A tryptophan sits among arginines, a tyrosine and leucines on the helical surface of our target, an RNA polymerase sigma factor of the TIGR02999 family from Tahibacter. Facing it is a minibinder of 63 residues. All structures and outcomes here are computed, and none comes from an experiment.

Target sequence: MPADSSTTEIDNWLQRWQGGDREAEQRLIAALYPALKAIAQRSLRPLSHQLSLRATDLAHEAYLRIAGQRADWQGRAHFLGIAARVTRRVLIDLVRERQAEKRGAGLQIVSLNIDPEHDSDATADSSPIDWLQLEQALQQLEGRDPIAGRVVELRYFGGLNNDEVAVLLEISVATVVRHWKFARAWLHRRL

Starting binder: MPEDLRDLRRRVAEAARRLGPERALDLRVAYAMAEIDYEETGDEEELRRQKEATVRVIEEYLR

The two are predicted to dock like this:
Amino acid sequence: MPADSSTTEIDNWLQRWQGGDREAEQRLIAALYPALKAIAQRSLRPLSHQLSLRATDLAHEAYLRIAGQRADWQGRAHFLGIAARVTRRVLIDLVRERQAEKRGAGLQIVSLNIDPEHDSDATADSSPIDWLQLEQALQQLEGRDPIAGRVVELRYFGGLNNDEVAVLLEISVATVVRHWKFARAWLHRRL
Amino acid sequence: MPEDLRDLRRRVAEAARRLGPERALDLRVAYAMAEIDYEETGDEEELRRQKEATVRVIEEYLR
Repeated sequence: MPADSSTTEIDNWLQRWQGGDREAEQRLIAALYPALKAIAQRSLRPLSHQLSLRATDLAHEAYLRIAGQRADWQGRAHFLGIAARVTRRVLIDLVRERQAEKRGAGLQIVSLNIDPEHDSDATADSSPIDWLQLEQALQQLEGRDPIAGRVVELRYFGGLNNDEVAVLLEISVATVVRHWKFARAWLHRRL
Repeated sequence: MPEDLRDLRRRVAEAARRLGPERALDLRVAYAMAEIDYEETGDEEELRRQKEATVRVIEEYLR
């Protein structure tokens, strides 16, 4: 039953993973991969497929960075919060790498599975500039209101609901909703 | 999917084809946030308000 990979089992595996248990890591990957993939899918949705990034590629890179960070895991919600942040950073890096590769190399790195119907117009439409502008706006928001920035990161990219964000940030749900509404108004018209 | 959300998605897609990348991204983010809000609350009145606000921005951008 899917319920057998519940929060209690995941918390146990997280503790063992901190201690270096490779079997716990493998079980965590299997149990949390759907959540990592969902975070990646949500992160990519507004940017369209013109970036030639698949959710599985983004989720894999996010996992590698999470596994390389020896974080002191506080449970499933903490893990998912870190996953949302790491996925955003990975996406930024991948966008910048593709921009540099497109300019400098002439390599077929833009898409290994090139779709000829999309190459001429899709390449123009897949400009990393759109994503960098969103990231710059988010950085400005975070500098002005760090809580609102965190709420956007967790809800927009991470797909966490208001209750999950409230628990993770140790604030009330009402406070999460207020900051989300502020962020929504702030971002609209600055992009 | 409620009609207002489907209508907003269609209007944003149509406008985005006519706009530069910055304004198109702005509208796509607005749609994503409206979808996130509706998935959380089911609040159709708030969704309608967000749609109307976004439609006004579309009209401003296309002037």

That tryptophan is W180. The binder's second helix lays M33 and I36 against it and the target's Y156, while binder residues R28, E35 and D37 form salt bridges. Each candidate makes a few swaps in the working design, the best binder so far, and is compared with it.

What do P21H and E22Q do at the start of the second helix?

Prediction: They diminish binding. H21 leans on the target's D130, and Q22 rests against Q133 as the glutamate did. But the binder shifts, gaining a salt bridge from its D26 to the target's R190 while losing the one from its R28 to D130. Both swaps are dropped.

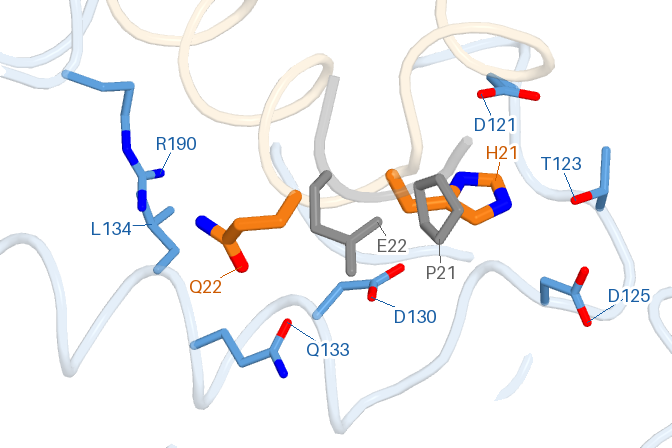
P21H and E22Q near the target's D130 and Q133, with old side chains gray, new ones orange and target residues blue. The close-ups each come from a single predicted structure, whose polar contacts are dashed; the text goes by what most predictions agree on, which may be fewer bonds.

How about A30S and E40Q, farther along that helix?

Prediction: This is a far better predicted binder, and it becomes the working design. Q40 keeps the glutamate's contacts with the target's N161 and N162 and adds a hydrogen bond to R155. An amide can both donate and accept hydrogen bonds, which may suit this polar corner. S30 makes no lasting contact, though its share of the gain cannot be separated.

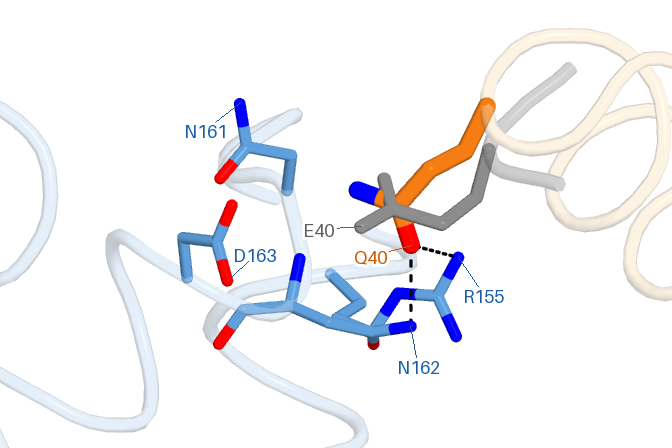
E40Q beside the target's R155, N161 and N162.

What follows from P21M and A32G?

Prediction: Binding is predicted to weaken sharply. M21 reaches the target's D130, and G32 makes a backbone hydrogen bond to R45, but the alanine's contact with the target's Y156 disappears. Glycine also tends to destabilize helices, which may add to the cost.

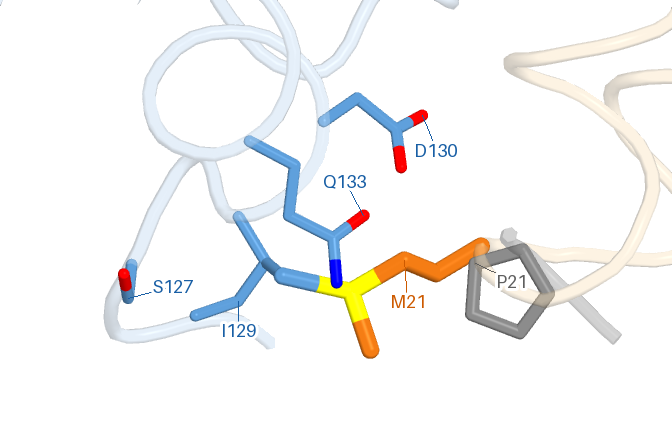
P21M near the target's I129, D130 and Q133.

And R28N with Q40W?

Prediction: The pair is very damaging. N28 gives up the salt bridge to the target's D130. W40 touches N161, N162 and V173 on the target but makes none of the glutamine's hydrogen bonds, so added bulk seems a poor substitute for polar pairing.

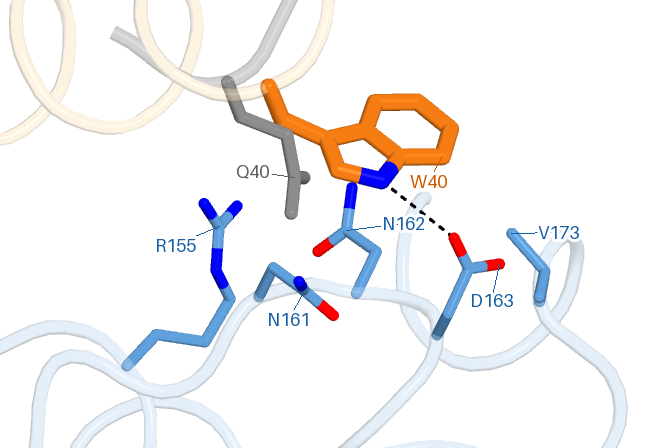
Q40W among the target's R155, N161, N162 and V173.

How do A13R, D26Y and A53E fare, one in each helix?

Prediction: Together they greatly diminish binding. R13 stays clear of the target. Y26 trades a hydrogen bond to the target's H188 for contact with A137 and L187, and E53 forms a salt bridge with R184. The binder shifts, and its E35 loses the target's R45, perhaps outweighing the new contacts.

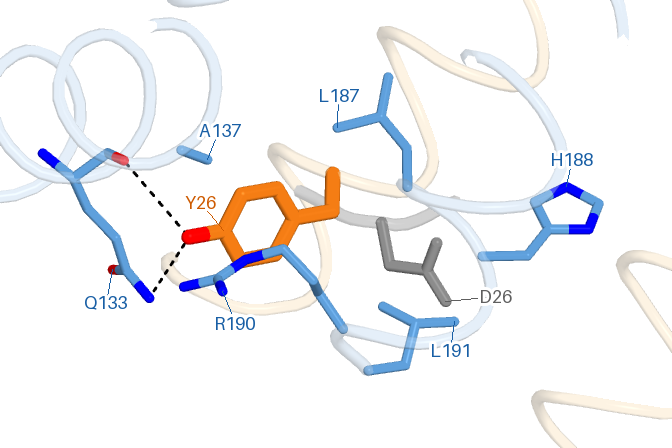
D26Y near the target's A137, L187, H188 and L191.

What happens with E35D and Q50R?

Prediction: They are very harmful, leaving no reliable bound arrangement. Aspartate may be too short to keep E35's salt bridge with the target's R45. In the third helix, R50 would bring positive charge close to the target's R184.

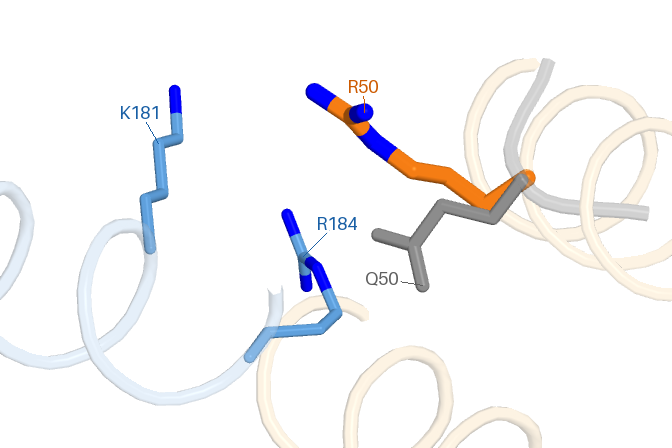
Q50R, overlaid on the working design's pose, with the target's K181 and R184.

What comes of R28F, E35I and D37G?

Prediction: A far poorer predicted binder, with no dependable placement on the target. The old side chains formed salt bridges with the target's D130, R45, R155 and R184, and the binder's D37 also hydrogen-bonded to W180. None of the replacement side chains can do those jobs.

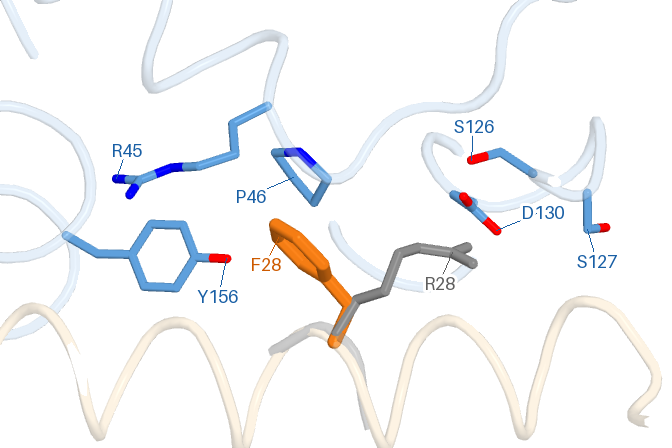
R28F, overlaid on the working design's pose, near the target's P46 and D130.

How does the target take E22L and A32S?

Prediction: Predicted binding falls steeply. L22 still touches the target's Q133 but cannot hydrogen-bond to it, and S32 sets a polar hydroxyl by the target's Y156. These modest contact changes do not fully explain so large a drop.

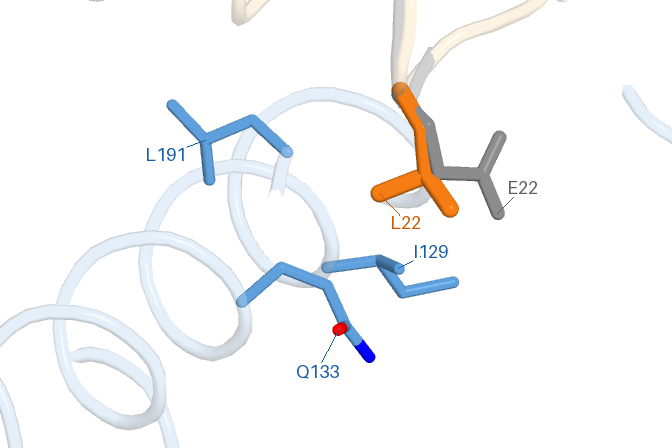
E22L beside the target's I129, Q133 and L191.

What about E22K, R28Q and E46I?

Prediction: The trio is harmful. K22 only grazes the target's Q133, and Q28 rests on P46 instead of pairing with D130. In the third helix, I46 loses a marginal contact with the target's R184. The missing polar links are a plausible cause.

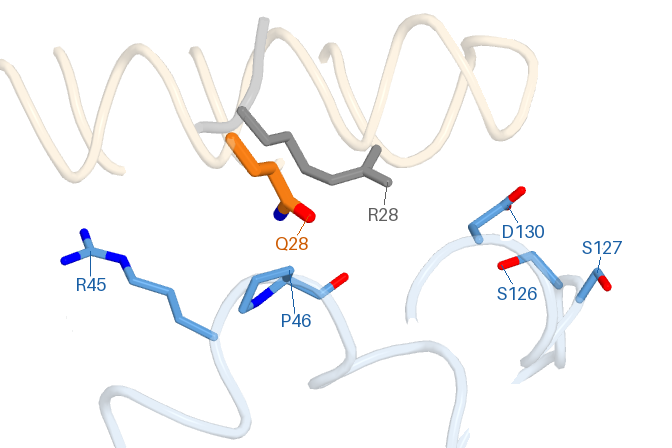
R28Q near the target's R45, P46 and D130.

Where do M33Q and Q40T lead?

Prediction: They weaken binding greatly, and the model finds no convincing complex. M33 lay among the target's Y156, W180, R184 and L187, a largely greasy hollow that probably disfavors an amide. Threonine may be too short for Q40's hydrogen bonds.

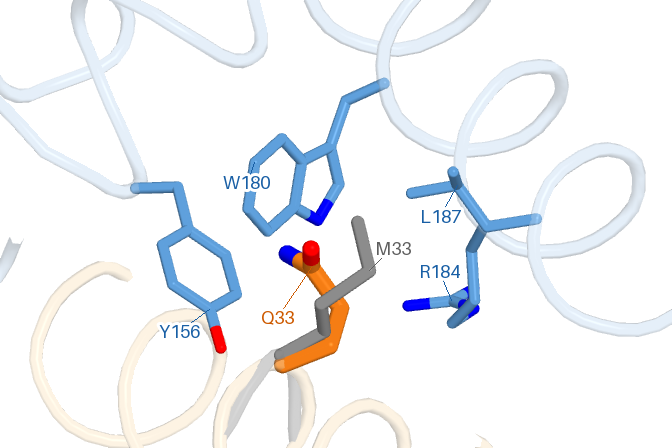
M33Q, overlaid on the working design's pose, among the target's Y156, W180, R184 and L187.

What is the effect of E22M, L25Y and E35Q?

Prediction: Heavy damage, with the binder's position left uncertain. L25 nestled among the target's P46, D130, L134 and L191, where tyrosine may not fit. M22 forfeits the glutamate's hydrogen bond to the target's Q133, and Q35 lacks the charge to pair with R45.

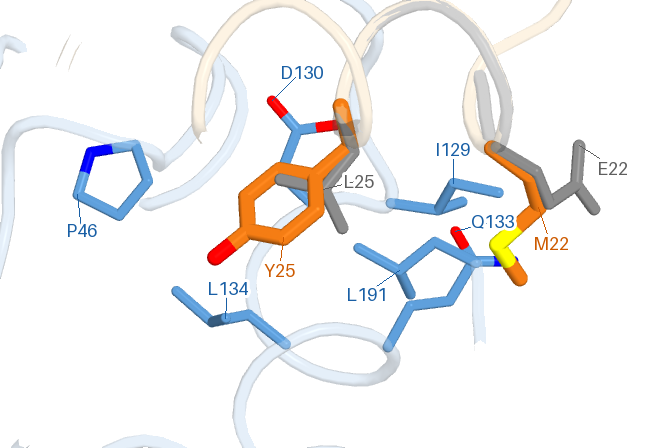
L25Y and E22M, overlaid on the working design's pose, near the target's Q133, L134 and L191.

And P21M, E22Q and L25N?

Prediction: This candidate is a much poorer predicted binder, without a trustworthy pose. N25 puts a small polar group where leucine met the target's L134 and L191. That mismatch is plausible, but both other swaps have appeared in losing candidates too.

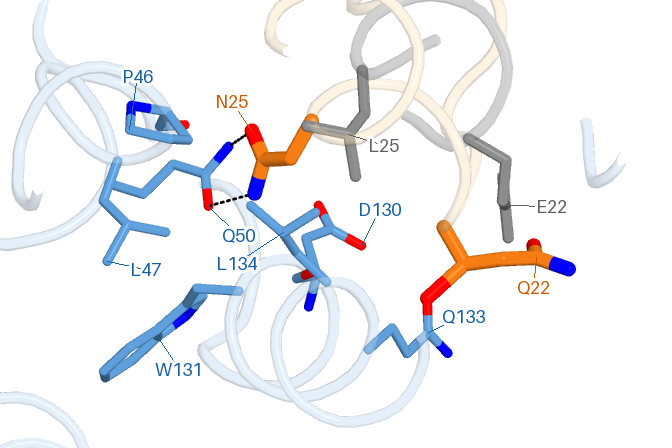
L25N and E22Q with the target's D130, Q133 and L134.

How do P21A, E22R and D26R play out?

Prediction: They are expected to diminish binding severely. A21 only brushes the target's Q50, and R22 loses hold of Q133. R26 still lies against the target's H188 and L191, but without the aspartate's hydrogen bond. The arginines seem to add little in return.

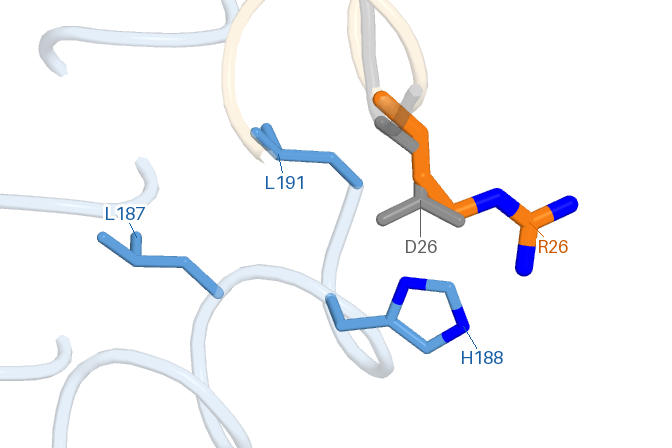
D26R beside the target's L187, H188 and L191.

What about tyrosines in two places, E22Y and Q50Y?

Prediction: The result is strongly damaging, and no clear docking emerges. Rings replace a glutamate that hydrogen-bonded to the target's Q133 and a glutamine that skimmed R184. Crowding is possible, but there are no contacts to confirm it.

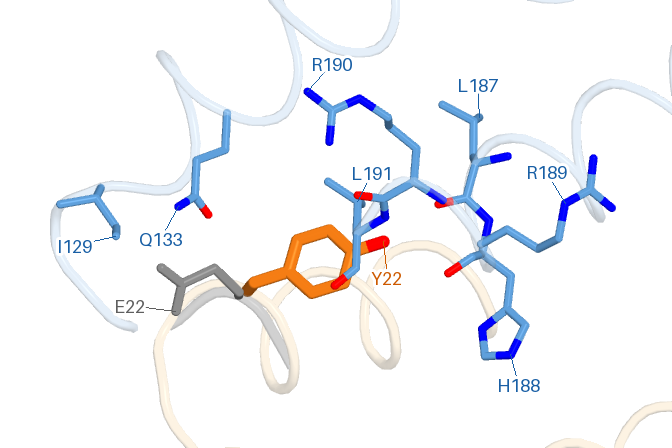
E22Y, overlaid on the working design's pose, near the target's Q133 and L191.

What happens when A13R and D26Y return, this time with E22S?

Prediction: They boost binding, and all are carried into the working design. S22 hydrogen-bonds to the target's D130, while Y26 spreads its ring over L187, H188 and L191. R13 again makes no steady contact. Elsewhere, the binder's S30 gains a hydrogen bond to the target's R184, and its Q40 gains one to the backbone of L160. Since A13R and D26Y lost alongside A53E, their value appears to depend on context.

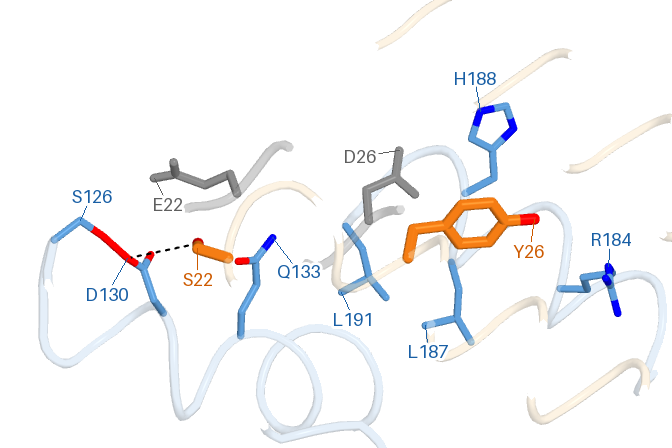
D26Y and E22S with the target's D130, L187, H188 and L191.

How about S22D, S30A and Q40E?

Prediction: Modelled binding weakens drastically, with no settled pose. D22 would face the like charge of the target's D130. The other swaps restore starting residues, removing the hydroxyl that bonded to the target's R184 and the amide that bonded to R155 and the L160 backbone.

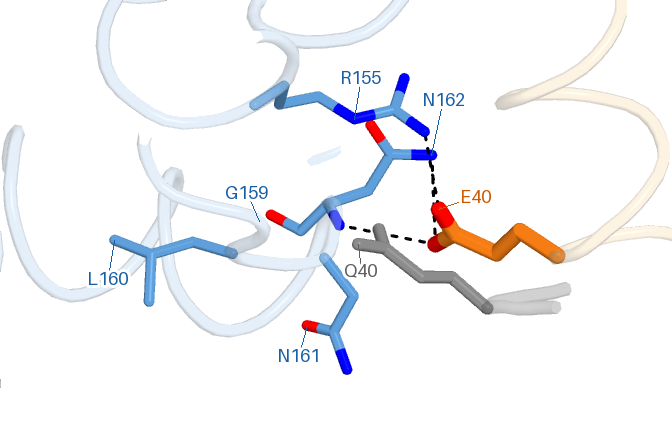
Q40E near the target's R155, L160 and N161.

What do S30Y, M33W and A34Q bring?

Prediction: They are very harmful, and the binder cannot be placed with confidence. All enlarge side chains near the target's R184. Y30 displaces a hydrogen-bonding serine, and W33 may overfill the space methionine occupied by the target's Y156 and W180.

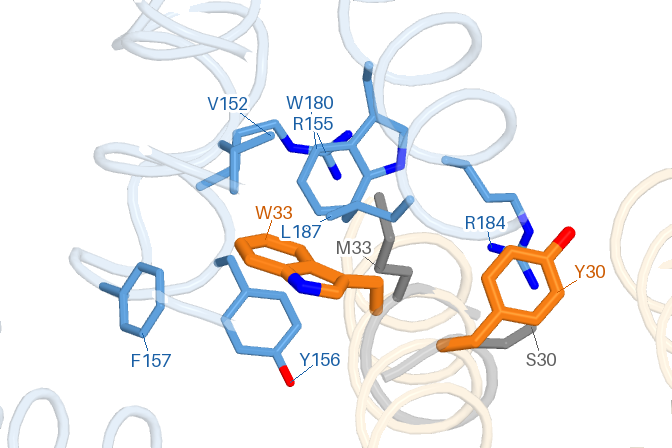
M33W and S30Y, overlaid on the working design's pose, near the target's Y156, W180 and R184.

The best design overall carries A13R, E22S, D26Y, A30S and E40Q. It is a far better predicted binder than the start, with a confidently modelled interface.

Final binder: MPEDLRDLRRRVREAARRLGPSRALYLRVSYAMAEIDYEQTGDEEELRRQKEATVRVIEEYLR

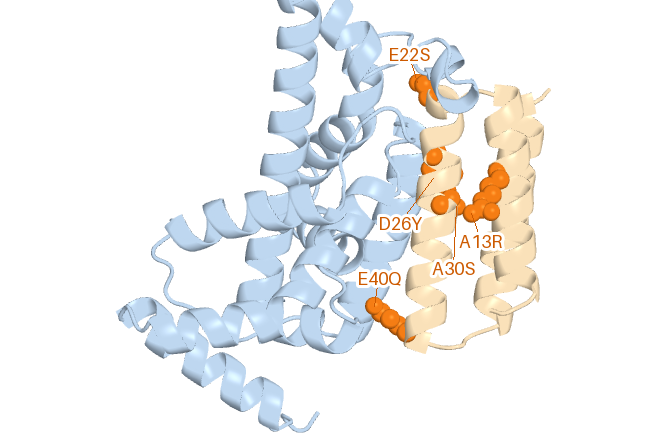
The final complex, with the target pale blue, the binder pale orange and side chains that differ from the start as orange spheres.

So what does this target want? The predictions favor a helix with a nonpolar face: L25 and V29 against the target's L134 and L191, and A32, M33 and I36 around its Y156 and W180. In the final setting, an aromatic ring at binder position 26 covers the target's L187 and H188.

Around that face, they favor matched polar groups. The binder's E35 and D37 pair with the target's R45 and R155, small serines at 22 and 30 bond to D130 and R184, and glutamine at 40 reaches R155 and the L160 backbone. From the third helix, Q50 meets the target's R184 and V57 its H188.

They disfavor polar or oversized replacements at binder positions 25 and 33, glycine or serine at 32, large side chains at 22, and loss of the glutamate at 35. Every candidate that replaced R28 also lost, although its salt bridge is absent from the final interface. Because swaps always came in groups, these preferences for individual positions remain inferences.